The target was the competence protein ComGF from Bacillus subtilis: MLISGSLAAIIHLFLSRQQEHDGFTQQEWMISIEQMMNECKESQAVKTAEHGSVLICTNLSGQDIRFDIYHSMIRKRVDGKGHVPILDHITAMKADIENGVVLLKIESEDQKVYQTAFPVYSYLGGG

The starting binder was a 90-residue miniprotein: SKMEEIEKLFDELKKLQKELIKAKDEKEKKKIKDEIQKTSMKAHVKIALVGKELHEKIGIDLDSFFFKHQGKLQAILKINEEYLEHDFNQ

Here is the predicted structure of the unmutated complex.
């Protein structure tokens, strides 16, 4: 049987590159956007805190849904309780709210910057 | 049309990425990367606003519209991953 060392080395190199450039995939990014948008899109209020490092959406039940950075991840909490990881490998987050849109910028552990913006219906101002 | 505005921003990003490949020094590269970052945020915002307007006016599925065009934008940006090395604090 010919299982070459070059094939094993290629697989090992690929896995090592994944670890050395540790971050999240584009699909993980898109899923995290969907999760945050689903919580905030139809909320009664959206605001930021801590100079944009915290995003808070008050849902229709009056609960505060908080997204912030905790141990290198974006974490969701509900009324200050719980621990729901949204996206791992994050070193920073900056959220702003303008004209009914949440603007979001994040930095991954591999120092790549990702940006998005998603709509919210109920926002009346306050960035 | 509003869809044409989105497509123009996509075309501008593709042009900027081609310019980035041709750039000779780090000062020129940084200027182009800054413009990509600025233009990409305009595109993200335009997708969100157009999606919201079409949903309100003609009842399109906002989530389907948003994620379809977000996916196209992310594919454009992924073509040159070096733009992602911008300073987060700019």
């Amino acid at each position: 049987m010919l299982i070459s060392g070059s094939l094993a080395a290629i697989i090992h190199l690929f896995l090592s590159r994944q670890q050395e450039h540790d971050g999240f995939t584009q699909q993980e990014w898109m899923i995290s956007i969907e999760q945050m948008m689903n919580e905030c899109k139809e909320s009664q209020a959206v605001k930021t805190a801590e100079h944009g490092s915290v995003l808070i959406c008050t849902n229709l039940s009056g609960q505060d849904i908080r997204f912030d950075i905790y141990h290198s991840m974006i974490r969701k909490r509900v009324d200050g309780k719980g621990h729901v990881p949204i996206l791992d490998h994050i070193t920073a987050m900056k959220a702003d709210i303008e004209n009914g849109v949440v603007l979001l910028k994040i930095e991954s552990e591999d120092q790549k910057v990702y940006q998005t913006a998603f709509p919210v219906y109920s926002y009346l101002g306050g960035g | 049309s509003k869809m044409e505005e989105i497509e123009k921003l996509f075309d501008e990003l593709k042009k900027l990425q081609k310019e980035l490949i041709k750039a000779k020094d780090e000062k020129e590269k940084k200027k182009i990367k800054d413009e990509i970052q600025k233009t990409s945020m305009k595109a993200h915002v335009k997708i969100a606003l157009v999606g919201k307007e079409l949903h309100e006016k003609i009842g399109i599925d906002l989530d389907s519209f948003f994620f379809k065009h977000q996916g196209k934008l992310q594919a454009i940006l992924k073509i040159n991953e070096e733009y992602l090395e911008h300073d987060f604090n700019q």

Binder helix 2 lay across the target's strands, near L103 and Q115 to P119. Helix 3 met a helical face bearing target M30, I33 and M37, and the binder's tail ran alongside target V113. All structures and binding changes described here were computed, not measured in experiments. Each design modified the best sequence so far, called the baseline.

The first design replaced H with F at position 44 and F with M at 67, and was predicted to bind more weakly. F44 still lay against target Q115, T116 and A117 but could not reproduce histidine's hydrogen bond to the Q115 backbone. M67 lacked the old ring's contacts with target I33 and M37.

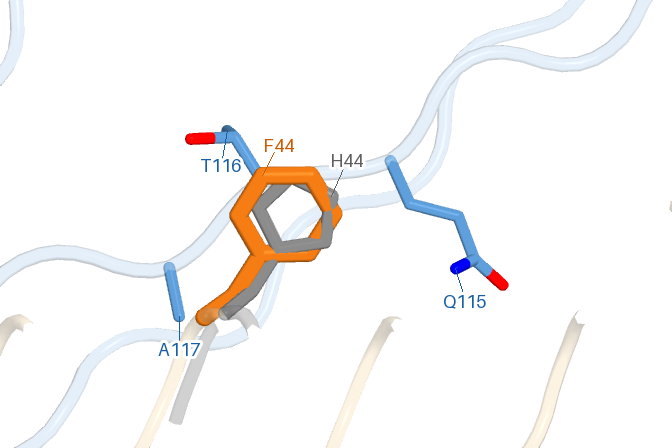
H to F at position 44, with the old side chain gray, the new one orange, and target Q115, T116 and A117 blue. Only one of the repeated predictions is pictured each time, with dashes for its possible hydrogen bonds; the text counts only contacts that most of the models share.

Changing H to L at position 44, D to N at 63, F to E at 67 and G to V at 71 was computed to be unfavorable. L44 lost the backbone hydrogen bond, and N63 traded a salt bridge with target K41 for hydrogen bonds. E67 placed a negative charge near target E34, probably causing repulsion.

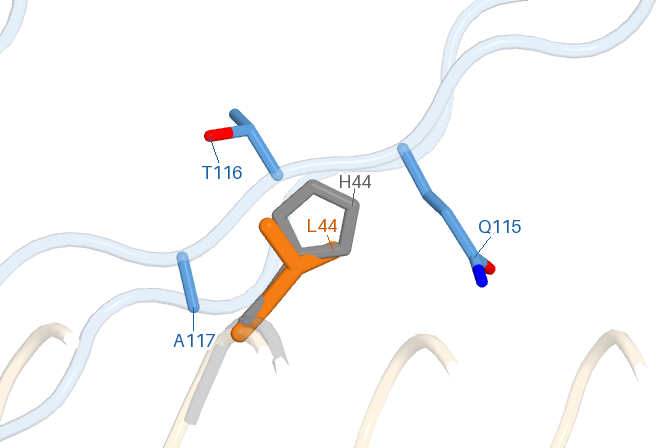
H to L at position 44, beside target Q115, T116 and A117.

F to M at position 67 with L to N at 84 came out ahead in the prediction and became the baseline. In the tail, N84 kept the backbone pairing with target V113 and added contact with target K112. Since M67 again covered less than phenylalanine, N84 plausibly helped, although it was not tested alone.

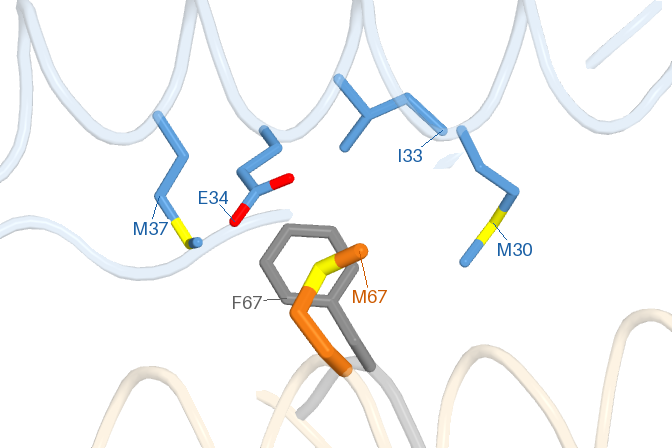
F to M at position 67, facing target M30, I33, E34 and M37.

L to A at position 62 with E to K at 85 left predicted binding about the same. The shorter A62 no longer reached target P119, while K85 met target K112, so loss and gain may have balanced. Neither replacement was kept.

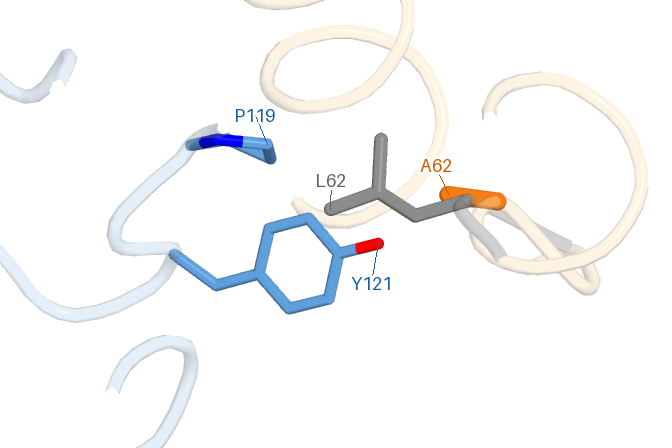
L to A at position 62, near target P119 and Y121.

Pairing K to E at position 22 with H to F at 44 also made little difference to the prediction. Position 22, in helix 1, had no lasting contact with the target. F44 preserved histidine's packing, suggesting that the lost hydrogen bond was dispensable here.

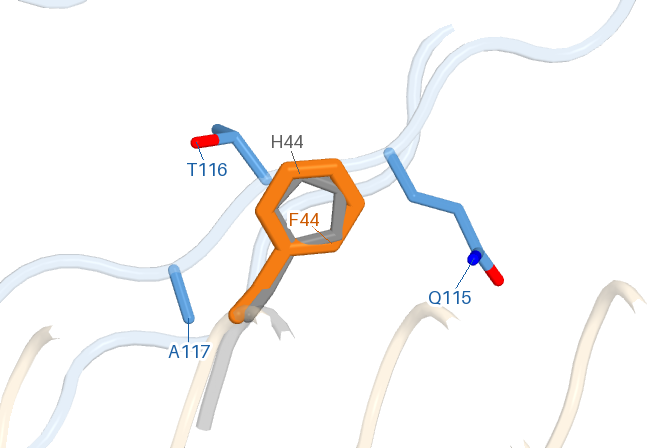
H to F at position 44, against target Q115, T116 and A117.

The next design combined H to F at position 44, G to A at 71, Q to N at 74 and K to E at 78, and was computed to be roughly neutral. The shorter N74 largely withdrew from target Q26 and M30, while E78 took over hydrogen bonding to Q26, perhaps compensating. The baseline stood.

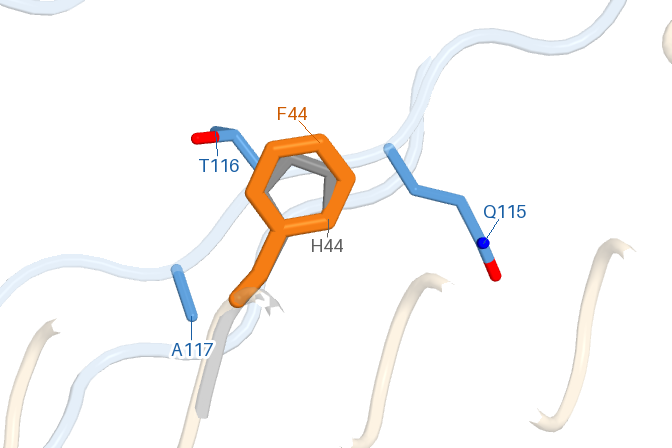
H to F at position 44, alongside target Q115, T116 and A117.

H to Y at position 44 with M to N at 67 was predicted to impair binding severely. The binder shifted: Y44 left target Q115 and T116 for L103, and N67 lost the packing against target M30 and E34. Tyrosine's hydroxyl may have fitted poorly, or asparagine may have been too short and polar.

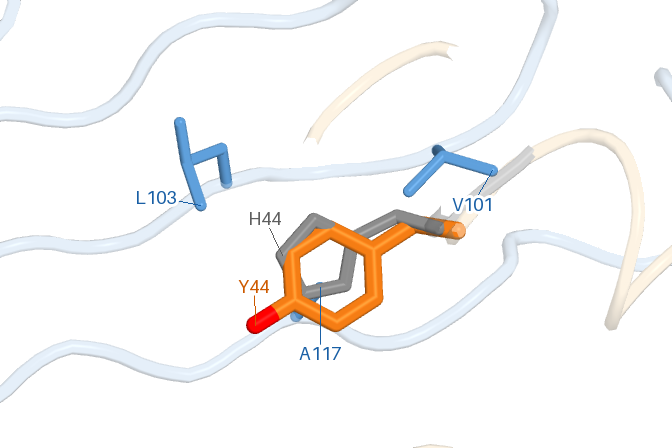
H to Y at position 44, with the old binder overlaid on the new pose, near target V101, L103 and A117.

With M to E at position 3, H to R at 44, F to I at 66 and Q to N at 74, the design came out far behind in the prediction. Position 3 lay outside the interface. R44 kept the backbone hydrogen bond but packed only against target T116, I66 lost target I33, A117 and F118, and N74 merely grazed the surface. Thinning the packing in several places at once was a likely cause.

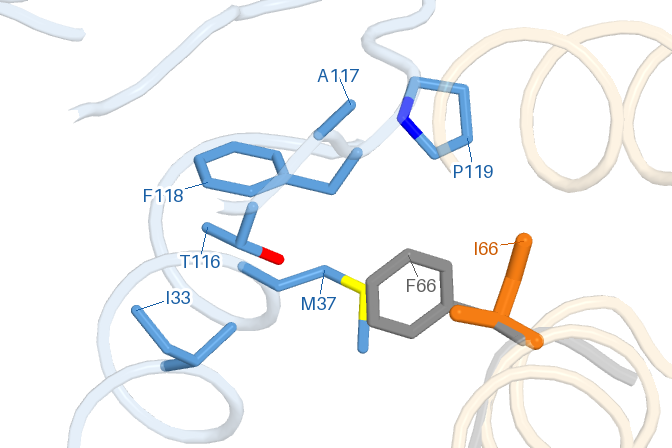
F to I at position 66, among target I33, M37, A117, F118 and P119.

Much weaker binding was predicted for H to R at position 44, L to A at 62, Q to N at 74 and I to E at 79. The binder moved, and R44, A62 and N74 each covered less of the target, while E79 made no stable contact. Flexible, charged arginine seemed a poor substitute for a ring, though its effect was not isolated.

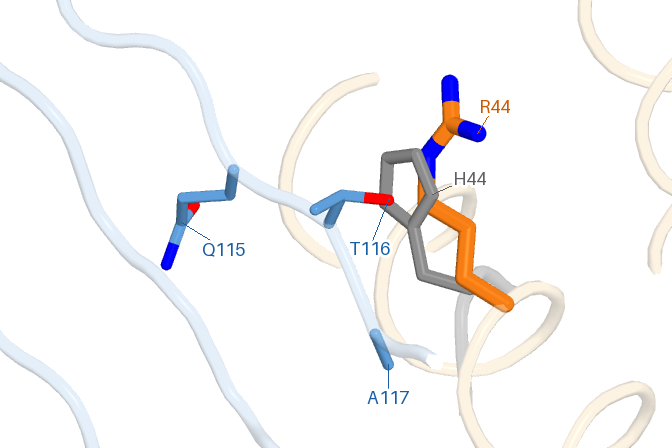
H to R at position 44, beside target Q115, T116 and A117.

S to N at position 40 with M to T at 67 produced no appreciable change in predicted binding. N40 lost the hydrogen bond to target Q115, and T67 let go of target M30 and E34. The contacts did not explain why these losses were tolerated, and the baseline was retained.

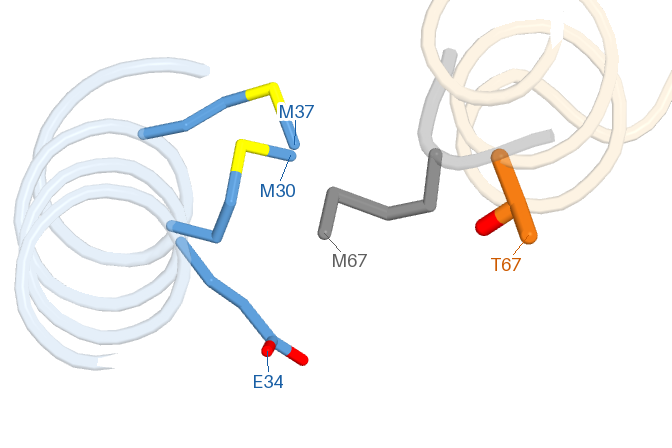
M to T at position 67, opposite target M30, E34 and M37.

H to L at position 44 with F to Y at 88 was predicted to impair binding. F88 had nestled among target A92, M93, K105, I106, E107 and V113, whereas Y88 found no settled contact, possibly because its hydroxyl was costly to bury. L44 also lost target A117 and the backbone hydrogen bond.

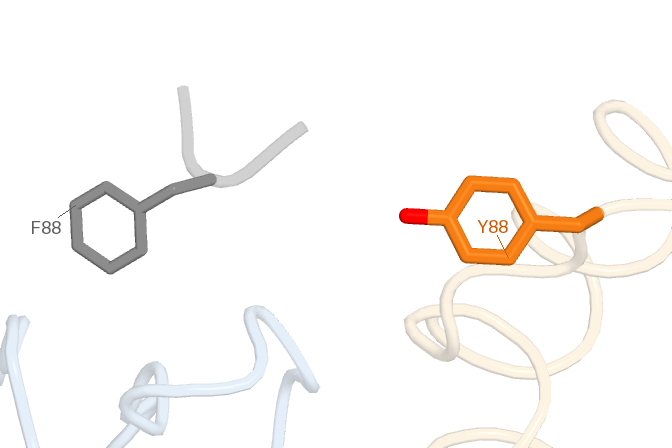
F to Y at position 88, with the old binder overlaid on the new pose.

Another design changed K to F at position 52, H to Y at 55, E to F at 56 and F to S at 66, and was computed to be highly unfavorable. In a shifted pose, the new rings reached toward the target's C-terminus, but F52 lost lysine's hydrogen bond to the target G100 backbone. Small, polar S66 touched only target M37, probably leaving a hydrophobic patch underfilled.

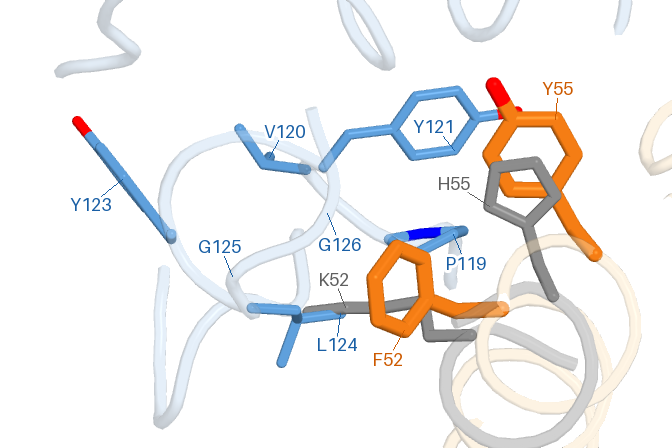
K to F at position 52 and H to Y at 55, near target P119, Y121, L124 and G126.

V to Y at position 45 with N to L at 84 fell far behind in the prediction. Y45 added contacts with target E98, N99 and V101, but binder M41 and A48 lost some of theirs, suggesting that the bulky ring displaced its neighbors. L84 kept the backbone pairing but gave up target K112.

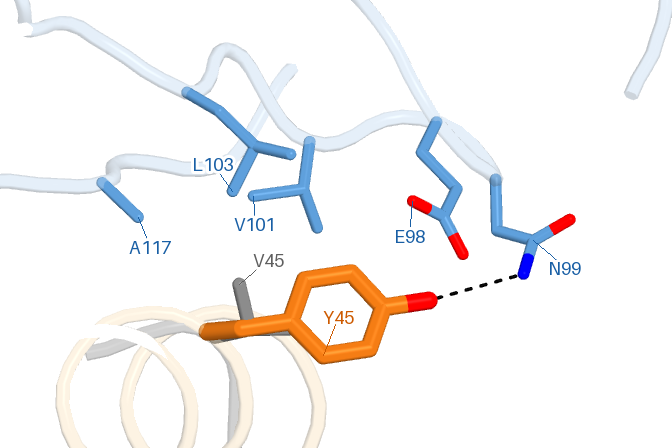
V to Y at position 45, among target E98, N99, V101 and L103.

Combining S to N at position 40, M to N at 41, F to V at 66 and M to K at 67 was predicted to impair binding greatly. The binder could not be placed reliably, so its new contacts were unknown. The replacements reduced hydrophobic bulk on both contacting helices, which may have been too much to lose.

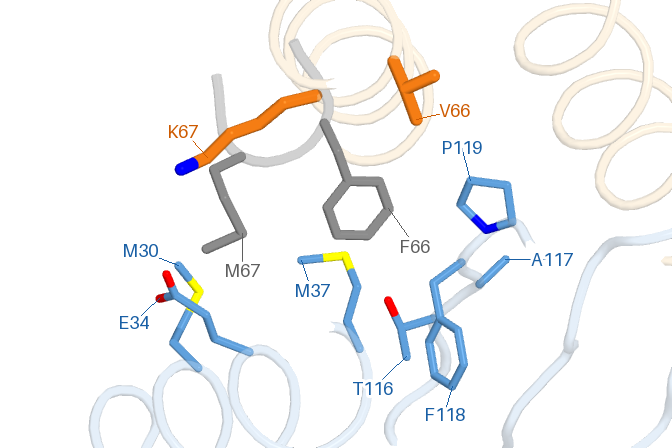
F to V at position 66 and M to K at 67, with target M30, E34, M37 and F118.

A design with H to F at position 44, G to A at 71, K to E at 78 and H to V at 86 was predicted to bind more tightly and became the baseline. F44 preserved the strand packing, A71 only brushed target M30, and E78 met target Q26. V86 rested on target V113, which histidine had hardly reached. The similar, neutral design seen earlier had N74 and lacked V86, so adding valine, keeping Q74, or both could have made the difference.

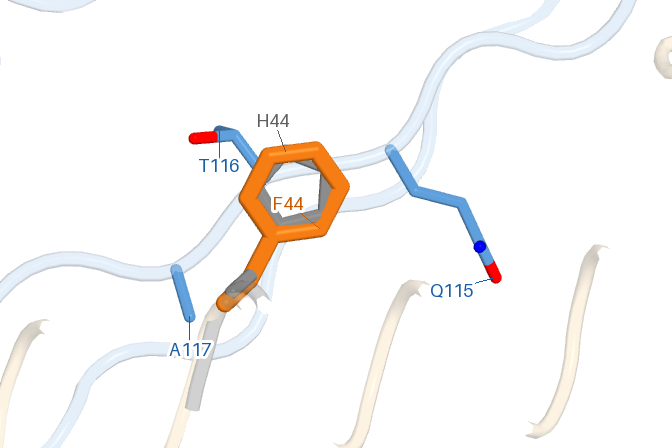
H to F at position 44, next to target Q115, T116 and A117.

F to I at position 66 with Q to F at 74 came out slightly ahead in the prediction, and both were carried forward. I66 retained only target M37 and P119. However, where Q74 had touched just target M30, F74 also covered Q26, W29 and I33. The new ring may have offset the smaller side chain at 66.

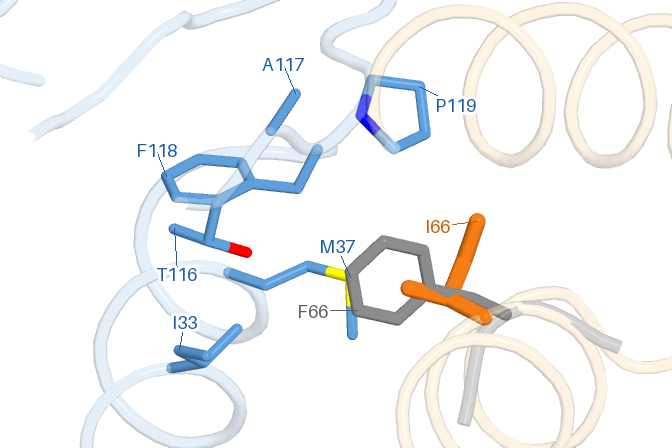
F to I at position 66, facing target I33, M37, F118 and P119.

F to Q at position 44 with A to S at 71 was computed to be unfavorable. Q44 restored the hydrogen bond to the target Q115 backbone but lost packing against target Q115 and A117, while S71 stayed as marginal as alanine. This suggested that a ring's surface mattered more here than the hydrogen bond.

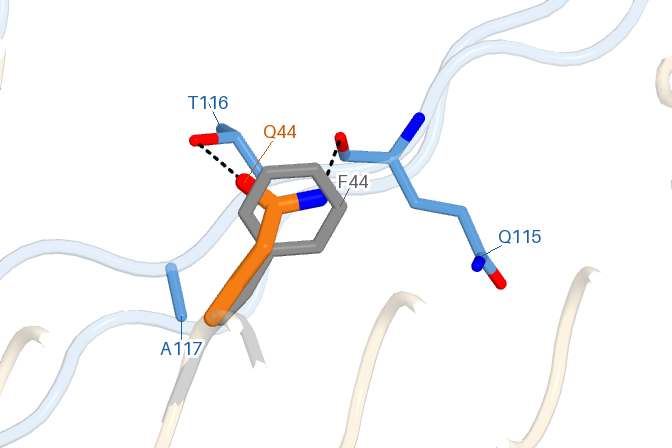
F to Q at position 44, beside target Q115, T116 and A117.

The best design carried F44, I66, M67, A71, F74, E78, N84 and V86, and was predicted to bind far more tightly than the starting binder: SKMEEIEKLFDELKKLQKELIKAKDEKEKKKIKDEIQKTSMKAFVKIALVGKELHEKIGIDLDSFIMKHQAKLFAILEINEEYNEVDFNQ

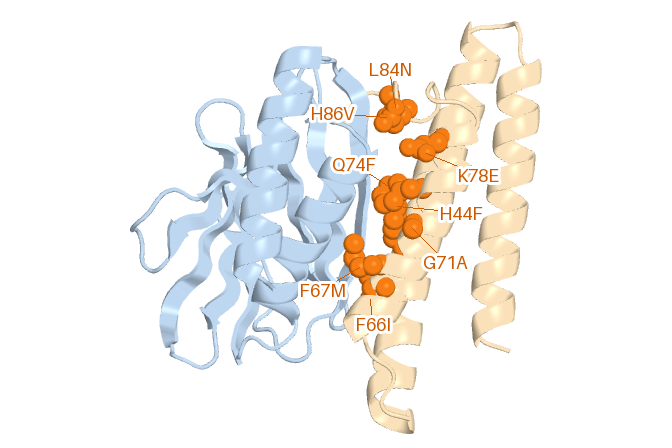
The final complex, with the target pale blue, the binder pale orange and the replaced side chains as orange spheres.

Overall, the predictions favored hydrophobic coverage of both the target's strands and its helical face. On binder helix 2, that meant phenylalanine or histidine at 44 over target Q115 to A117, flanked by nonpolar M41 and compact V45 and A48, with K52 bonding to the target backbone. On helix 3, they favored a substantial hydrophobic residue at 66, either phenylalanine or isoleucine accompanied by F74, and the best design retained the salt bridge from D63 to target K41. In the tail, they favored N84 and V86 along target K112 and V113, with phenylalanine at 88.

Designs fell behind in the prediction when they carried leucine, tyrosine, arginine or glutamine at 44, tyrosine at 45 or 88, serine or valine at 66, or a negative charge beside target E34. Because replacements always came in groups, these preferences were inferred from combinations.